The target is the type VII secretion protein EssB/YukC from Bacillus, possibly a single domain of it.

Target sequence: MQTDPQYFLFWIHIGQGNSKEALDIARVLGDDRYIFTALVAYRNEIQNDDSLSAEEKQKQLDPIIKEMAKYEEKETTETSTNDSSD

Starting antibody Fv, with heavy (HC) and light (LC) chains each numbered sequentially: VH: EVKLVESGGGLVQPGGSLRLSCATSGFRFDLFNMAWVRQPPGKALEWLAFIRYLLQGETTDYSASVKGRFTISRDNSQSILYLQMNTLRAEDSATYYCARVSVEGTGLAYWGQGTLVTVSA VL: QVLMTQTPLSLPVSLGDQASISCRSSQSLSSPNQPIQLEWYLQKPGQSPKLLIYKVSNRASGVPDRFSGSGSGTDFTLKISRVEAEDLGVYYCFQSQYSPHTFGGGTKLEIK

The predicted pose of the binder on its target:
């Protein structure tokens, strides 16, 4: 179980639709799992924003998708395990 | 390179059980949603099951045809997806594919080559 | 459960023809707050399926621009402007908007 209060604040921001703030927290924590989760939420937030034109959506989505795609090409190491103390 | 390799298929009698494995490499497995899809010989694709990644709670969804008999699960430390198939029937005979969801939406962008399951007396 | 009905079941063509494949859902896939999660896949003989189109009209990476998707509500179409030999196989539509996710029955694109 994560005990750093920043992990709790991360989920509060996700639940409030503040994906940008959640992403900032995840980057400070340096935890790729939380960074990716915030990027997923941010992508969804932009996709669901009816105030944006298709062009405006694509402009905002392009950098998010590019960052998410870095995880498609990374090799996992066979000795790498998640630390339970994250 | 994203790679998905199914295994564990074979011949089994009705009422029997099999566990399929999908060994993955070339991506951060613990960050991606995964699915199982099957195809009986000469027939259409059928979506079976879906499992979300760790931080999304690893929650699951199933088609009506397999719910209660099949269990999707994942081992994030080994980067392996599983399908436990119980109470097998002749109509479960198919090639079974594992697939990974794309970063762009809910589409299945990466597929394995499949493993054949034959349920026959 | 959302039923996906494809027509035609078989589509014989000559190379260079335009081809059109229809997919109809049993209930609307349109949602005011989300893109429509409607995909098209191609399965070539002896191969695994490959994603062609996602979100109705977006081509997946490496898919030629002769493939196009369109539609809304319950009616969706895949068009191929000039059929090539490598386009032959079975095409599936797929909705991932509602659980359980469902494939159409397939359309076999084959030589006359």
């Amino acid at each position: 179980m994560q005990t750093d209060p920043q992990y709790f604040l991360f989920w509060i921001h996700i639940g409030q639709g503040n994906s940008k703030e959640a992403l900032d927290i995840a980057r400070v924590l340096g935890d790729d799992r939380y960074i990716f989760t915030a990027l997923v939420a941010y992508r969804n937030e932009i996709q669901n924003d009816d105030s944006l034109s298709a062009e405006e959506k694509q402009k905002q989505l392009d950098p998010i998708i590019k960052e998410m795609a870095k995880y498609e090409e990374k090799e996992t190491t066979e000795t790498s395990t998640n630390d339970s103390s994250d | 390179e994203v790679k998905l390799v199914e295994s564990g298929g074979g011949l089994v009698q009705p009422g029997g059980s099999l566990r399929l494995s999908c060994a993955t490499s070339g991506f951060r497995f613990d960050l991606f949603n995964m699915a199982w899809v099957r195809q009986p010989p000469g027939k259409a694709l059928e979506w079976l099951a879906f499992i979300r990644y760790l931080l999304q709670g690893e929650t699951t969804d199933y088609s009506a045809s397999v719910k209660g008999r099949f269990t999707i699960s994942r081992d994030n430390s080994q980067s392996i997806l599983y399908l436990q198939m119980n109470t097998l029937r002749a109509e479960d005979s198919a090639t079974y594919y594992c697939a990974r969801v794309s970063v762009e939406g809910t589409g299945l962008a990466y597929w394995g080559q499949g493993t054949l399951v034959t349920v026959s007396a | 459960q959302v039923l996906m009905t494809q027509t035609p079941l078989s589509l014989p063509v000559s190379l260079g023809d335009q081809a059109s494949i229809s997919c109809r859902s049993s209930q609307s896939l349109s949602s005011p707050n989300q893109p429509i999660q409607l995909e098209w896949y191609l399965q070539k003989p002896g191969q695994s399926p490959k994603l062609l189109i996602y979100k109705v009209s977006n081509r997946a990476s490496g898919v030629p621009d002769r493939f196009s998707g369109s539609g809304s509500g319950t009616d969706f179409t895949l068009k191929i402007s000039r059929v090539e030999a490598e386009d032959l196989g079975v095409y599936y539509c797929f909705q991932s908007q509602y659980s359980p996710h469902t494939f159409g029955g397939g359309t076999k694109l084959e030589i006359k």

Every structure and binding effect described here is computed rather than measured.

## Step 1: LC 34 and 97

Problem: Suppose threonine stands in place of LC Gln34 and phenylalanine in place of LC Gln97. Would the antibody become a poorer binder?

Solution: Yes, it is predicted to be poorer than the template, the best design so far. LC Gln34 in CDR-L1 only grazes target Asn48, and LC Gln97 in CDR-L3 has no lasting target contact. The variant cannot be placed reliably, so contacts do not explain the loss. Both mutations are dropped.

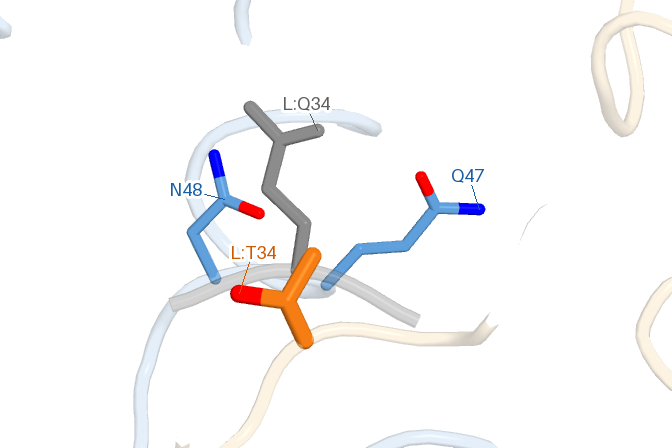
Threonine in place of LC Gln34, overlaid on the template's pose near target Gln47 and Asn48, with the old side chain gray, the new orange and target residues blue. Throughout, dashed lines are the polar contacts of just the one model drawn; the text follows the consensus of the predictions, so the two can differ.

## Step 2: HC 30 and 31

Problem: Is glutamate in place of HC Asp30, with tyrosine in place of HC Leu31, an upgrade?

Solution: No, a large predicted downgrade, and the template stays. In CDR-H1, HC Asp30 brushes target Arg33, while HC Leu31 nestles against target Arg33, Phe36 and Tyr71. The variant has no dependable pose. Tyrosine may be too bulky here, but the two mutations cannot be separated.

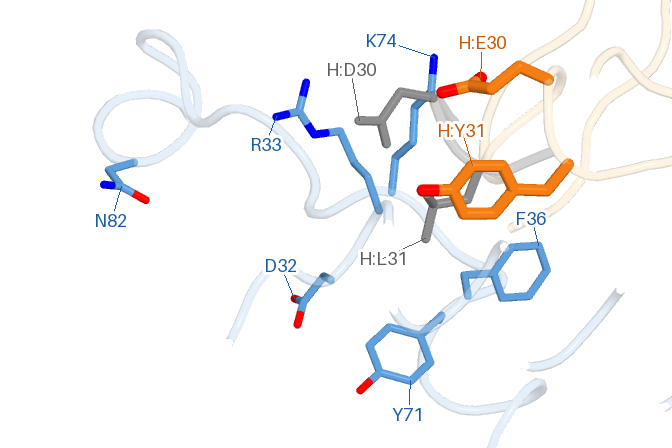
Glutamate in place of HC Asp30 and tyrosine in place of HC Leu31, near target Arg33, Phe36 and Tyr71.

## Step 3: HC 28 and LC 37

Problem: With tryptophan in place of HC Arg28 and alanine in place of LC Gln37, does the antibody bind more or less avidly?

Solution: Far more avidly, by prediction, and both mutations enter the template. HC Arg28 in CDR-H1 forms a salt bridge with target Asp32 and a backbone hydrogen bond with target Tyr71. Tryptophan gives these up but keeps contact with target Asp32, Tyr71 and Lys74, and extends it to Arg33 and Phe36. Its broad ring plausibly suits this patch of aromatic and long side chains.

The pose also shifts: HC Leu31 moves toward target Thr37, while LC Pro32 and LC Gln34 gain hydrogen bonds to the backbone of target Ala54 and Gln47, respectively. LC 37 has no steady contact before or after, though an indirect contribution remains possible.

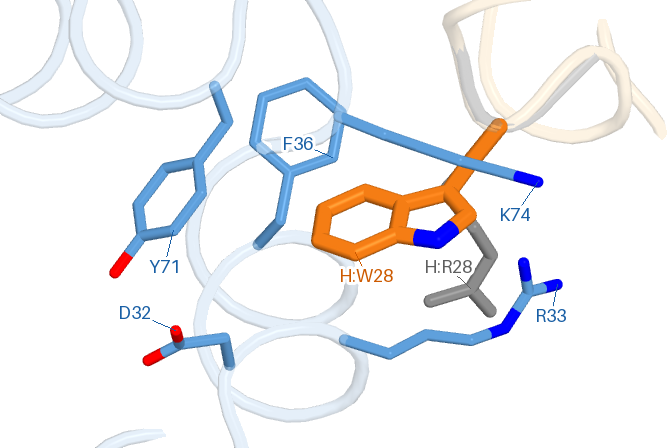
Tryptophan in place of HC Arg28, with the old binder overlaid on the new pose, near target Asp32, Arg33, Phe36, Tyr71 and Lys74.

## Step 4: HC 102 and LC 33

Problem: Is there any binding benefit from glycine in place of HC Ser102 and threonine in place of LC Asn33?

Solution: Yes, a predicted benefit, and both are carried forward. HC 102 in CDR-H3 still just skims target Arg43, and LC 33 in CDR-L1 keeps its backbone hydrogen bond to target Lys57. These unchanged contacts leave the gain unexplained.

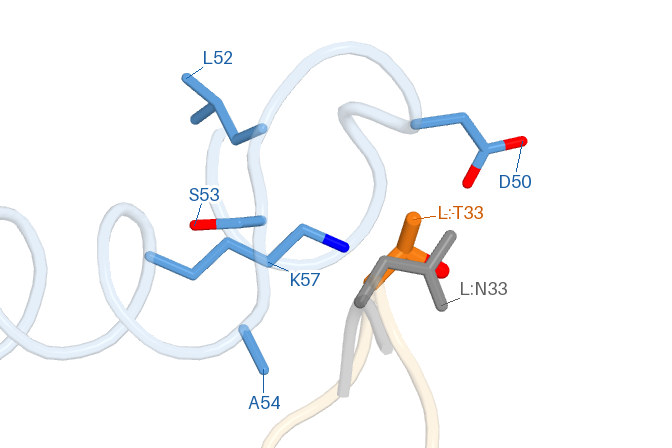
Threonine in place of LC Asn33, near target Asp50, Ala54 and Lys57.

## Step 5: HC 53 and LC 32

Problem: How does phenylalanine in place of HC Tyr53, with glutamate in place of LC Pro32, compare with the template?

Solution: Its predicted binding roughly matches the template's, so neither is kept. HC Tyr53 in CDR-H2 rests on target Val40 and hydrogen-bonds to target Asn44. Phenylalanine, lacking the hydroxyl, retains only the Val40 contact. LC 32 keeps its backbone bond to target Ala54. Elsewhere, CDR-H3 gains contacts while CDR-H1 loses touch with target Lys74, changes that may cancel.

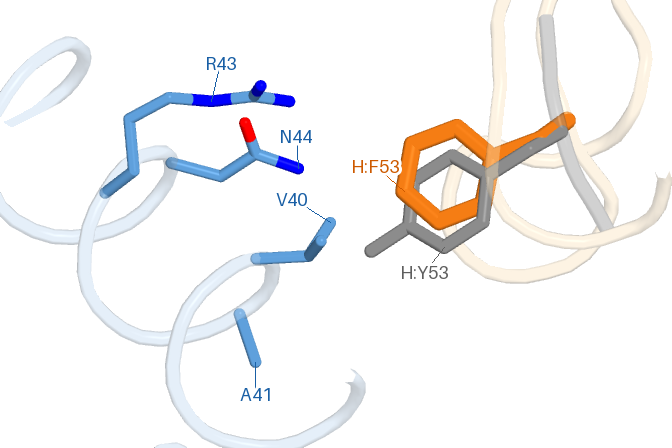
Phenylalanine in place of HC Tyr53, near target Val40, Arg43 and Asn44.

## Step 6: HC 103 and LC 31

Problem: Suppose leucine stands in place of HC Val103 and isoleucine in place of LC Ser31. Would the antibody become a poorer binder?

Solution: Yes, far poorer in the prediction, and both are discarded. HC Val103 in CDR-H3 fits among target Phe36, Met68 and Glu72, its backbone hydrogen-bonding to target Arg43. Leucine loses the Met68 contact and that bond, and LC 31 loses its faint touch on target Ala54. The pose shifts and CDR-L1's backbone bonds to target Ala54 and Lys57 break. A new salt bridge from HC Glu104 to target Arg43 apparently cannot compensate.

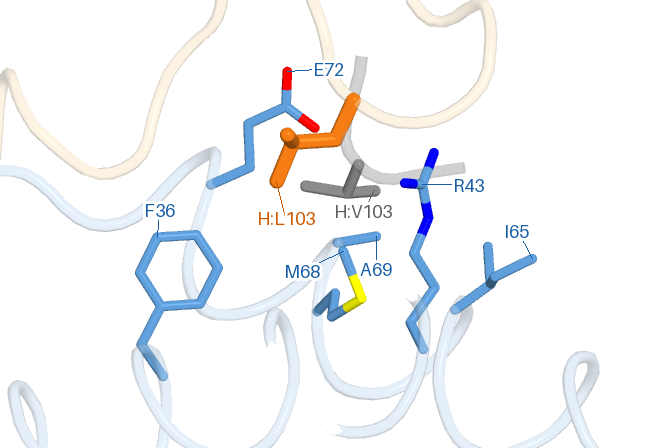
Leucine in place of HC Val103, near target Phe36, Arg43, Met68 and Glu72.

## Step 7: HC 55 and 103

Problem: Is alanine in place of HC Leu55, with phenylalanine in place of HC Val103, an upgrade?

Solution: No, a steep predicted downgrade, so the template stands. No reliable pose emerges. Alanine shortens the CDR-H2 side chain that leans on target Trp11, and phenylalanine may overfill valine's niche between the target's helices. Either could be responsible.

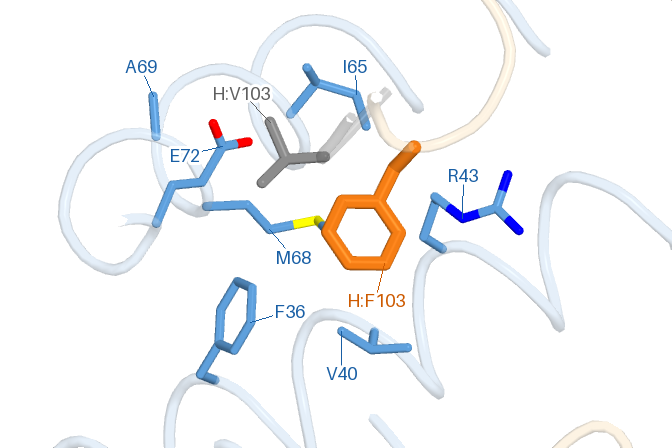
Phenylalanine in place of HC Val103, near target Phe36, Arg43, Met68 and Glu72.

## Step 8: LC 32

Problem: With glutamate alone in place of LC Pro32, does the antibody bind more or less avidly?

Solution: Apparently neither; predicted binding is about unchanged, and proline stays. Both residues bond to target Ala54 backbone to backbone, which probably makes the side chain secondary. This also suggests that phenylalanine at HC 53 is close to neutral in step 5.

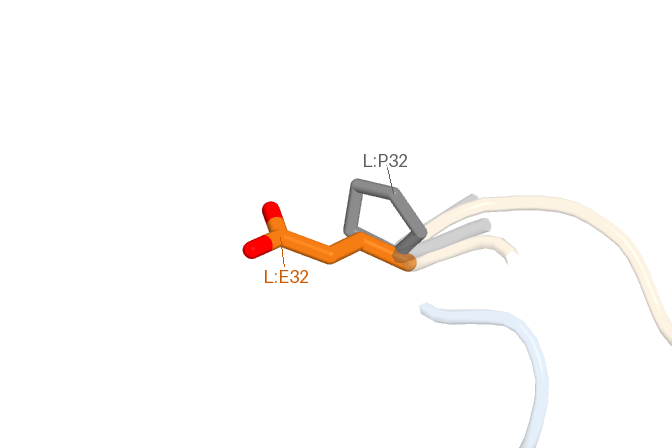
Glutamate in place of LC Pro32, with no target residue close enough to be drawn.

## Step 9: HC 28 and 103

Problem: Is there any binding benefit from serine in place of HC Trp28 and isoleucine in place of HC Val103?

Solution: None. The pair is a severe predicted liability and is dropped. The variant's placement is uncertain. Serine is too small to span target Phe36, Tyr71 and their neighbours as tryptophan does, and isoleucine adds bulk beside target Met68. Their separate effects are unknown.

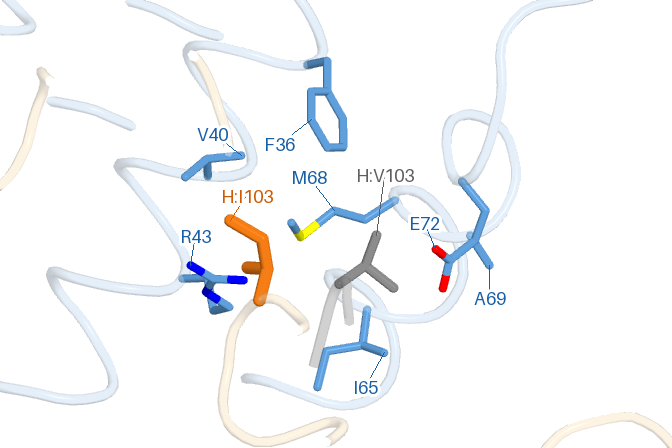
Isoleucine in place of HC Val103, overlaid on the template's pose near target Phe36, Met68 and Glu72.

## Step 10: HC 27 and 102

Problem: How does tyrosine in place of both HC Phe27 and HC Gly102 compare with the template?

Solution: It is predicted to underperform by a wide margin, and neither is kept. HC Phe27 lightly touches target Glu72 and Lys74, and HC Gly102 grazes target Arg43, but neither tyrosine finds a steady partner. HC Gly26 and HC Trp28 lose target Lys74, and HC Val2 loses target Glu73. The added bulk may disturb the loops.

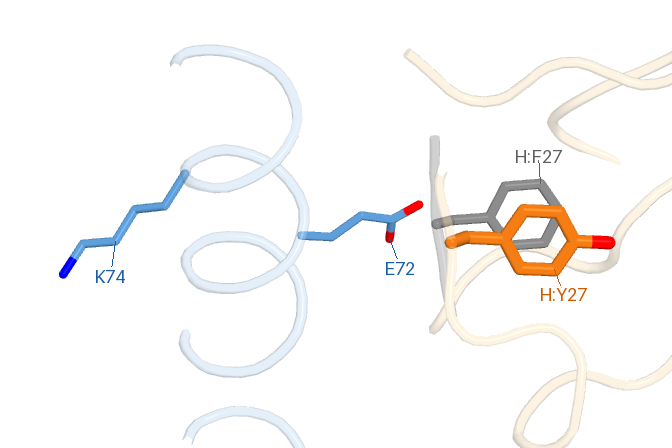
Tyrosine in place of HC Phe27, near target Glu72 and Lys74.

## Step 11: HC 28

Problem: Suppose histidine stands in place of HC Trp28. Would the antibody become a poorer binder?

Solution: Yes, it is expected to be far poorer, so tryptophan stays. This mutation alone leaves the antibody without a trustworthy pose. Histidine is aromatic but smaller and more polar, suggesting that the patch around target Phe36 and Tyr71 rewards a large, mostly nonpolar ring.

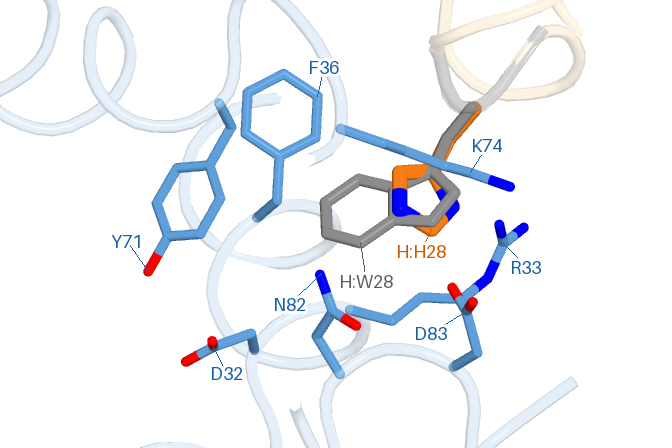
Histidine in place of HC Trp28, overlaid on the template's pose near target Arg33, Phe36, Tyr71 and Lys74.

## Step 12: HC 28 and 104

Problem: Is serine in place of HC Trp28, with aspartate in place of HC Glu104, an upgrade?

Solution: No, a major predicted downgrade, and the template is retained. No convincing pose is found. Aspartate shortens the CDR-H3 side chain that lies against target Ile65, but given step 11, losing tryptophan could be explanation enough.

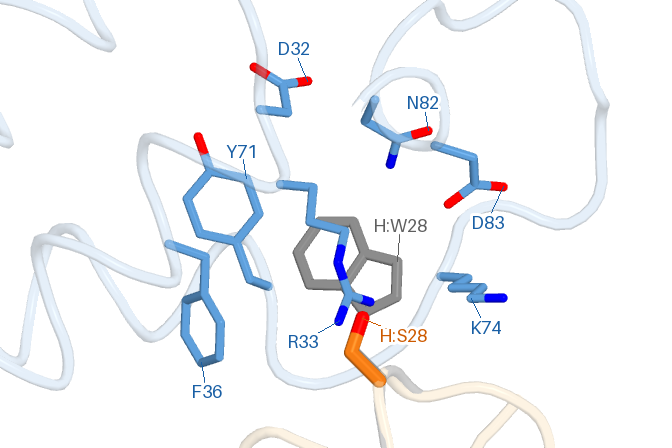
Serine in place of HC Trp28, overlaid on the template's pose near target Arg33, Phe36, Tyr71 and Lys74.

## Step 13: HC 105 and LC 33

Problem: With tyrosine in place of HC Gly105 and isoleucine in place of LC Thr33, does the antibody bind more or less avidly?

Solution: Less avidly, the prediction says, and both are set aside. HC Gly105 in CDR-H3 skims target Arg43, whereas tyrosine makes no stable contact. Isoleucine keeps the backbone bond to target Lys57 and reaches target Asp50, a poor match for a nonpolar side chain. In CDR-H2, the hydrogen bond to target Asn44 passes from HC Tyr53 to HC Gln56, and HC Leu55 leaves target Trp11. Neither mutation can be singled out.

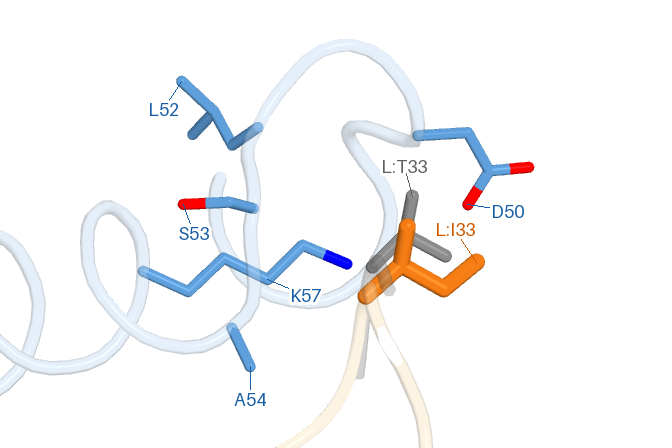
Isoleucine in place of LC Thr33, near target Asp50, Ala54 and Lys57.

## Step 14: HC 53

Problem: Is there any binding benefit from aspartate in place of HC Tyr53?

Solution: Yes, a predicted benefit, and it joins the template. Aspartate gives up tyrosine's contact with target Val40, keeps a hydrogen bond to target Asn44 and adds a salt bridge with target Arg43. HC Leu55 moves from target Trp11 onto Thr37 and Val40, and HC Leu31 regains target Arg33. Since phenylalanine seems neutral here, the gain plausibly comes from the charge pairing and the room freed for leucine.

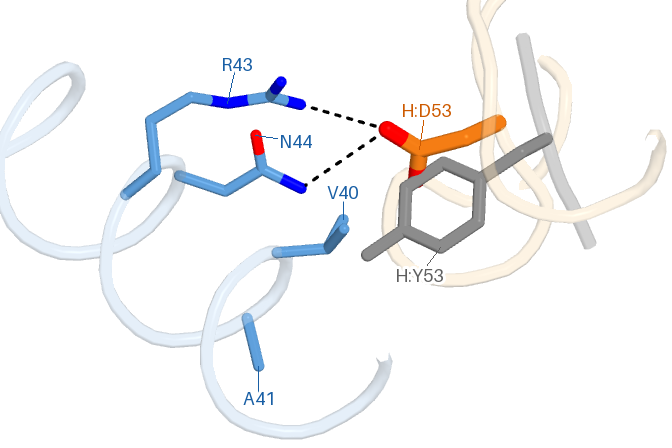
Aspartate in place of HC Tyr53, near target Val40, Arg43 and Asn44.

## Step 15: LC 34

Problem: How does histidine in place of LC Gln34 compare with the template?

Solution: It is predicted to bind about as well, so glutamine stays. Histidine preserves the hydrogen bond to the backbone of target Gln47 and adds one to target Lys57. That bond may earn little because water competes for the same polar groups.

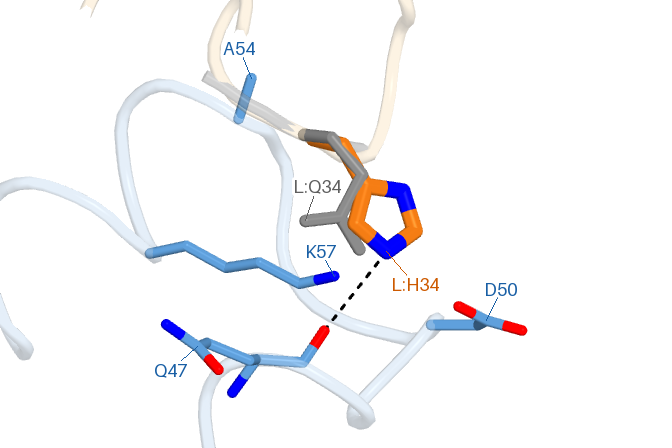
Histidine in place of LC Gln34, near target Gln47 and Lys57.

## What the target wants

The best design is the template from step 14, carrying HC Trp28, HC Asp53, HC Gly102, LC Thr33 and LC Ala37. It is predicted to bind far better than the starting antibody, with a confidently modelled interface.

Final sequence: VH: EVKLVESGGGLVQPGGSLRLSCATSGFWFDLFNMAWVRQPPGKALEWLAFIRDLLQGETTDYSASVKGRFTISRDNSQSILYLQMNTLRAEDSATYYCARVGVEGTGLAYWGQGTLVTVSA VL: QVLMTQTPLSLPVSLGDQASISCRSSQSLSSPTQPIALEWYLQKPGQSPKLLIYKVSNRASGVPDRFSGSGSGTDFTLKISRVEAEDLGVYYCFQSQYSPHTFGGGTKLEIK

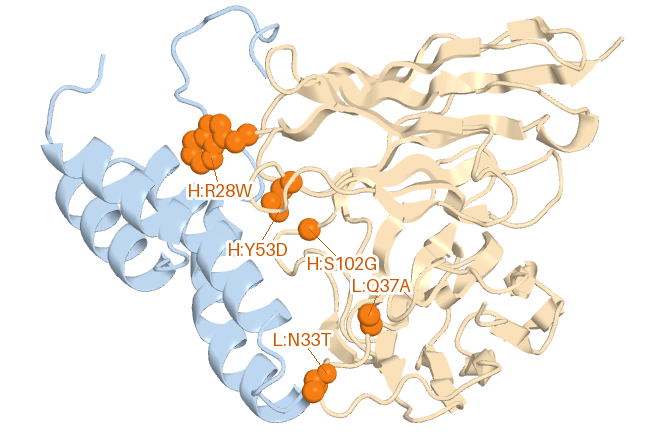
The final complex, with the target pale blue, the binder pale orange and side chains that differ from the start as orange spheres.

The predictions favor a large aromatic side chain, tryptophan, at HC 28, covering target Asp32, Arg33, Phe36, Tyr71 and Lys74. At HC 53 they favor a short acidic residue that engages target Arg43 and Asn44. Compact valine appears to suit HC 103, against target Phe36, Met68 and Glu72, while leucines at HC 31 and HC 55 cover the helix from target Arg33 to Ala41.

Salt bridges from HC Asp30 to target Arg33 and from HC Arg100 to target Glu72 complete the modelled core. CDR-L1 holds target Gln47, Ala54 and Lys57 largely through bonds involving backbone atoms, and tolerates the substitutions tried singly at LC 32 and LC 34.

The predictions argue most clearly against smaller polar residues at HC 28. They also discourage enlarging HC 103 or putting tyrosine at HC 27, 31, 102 or 105, although each of those changes is tested only alongside another mutation.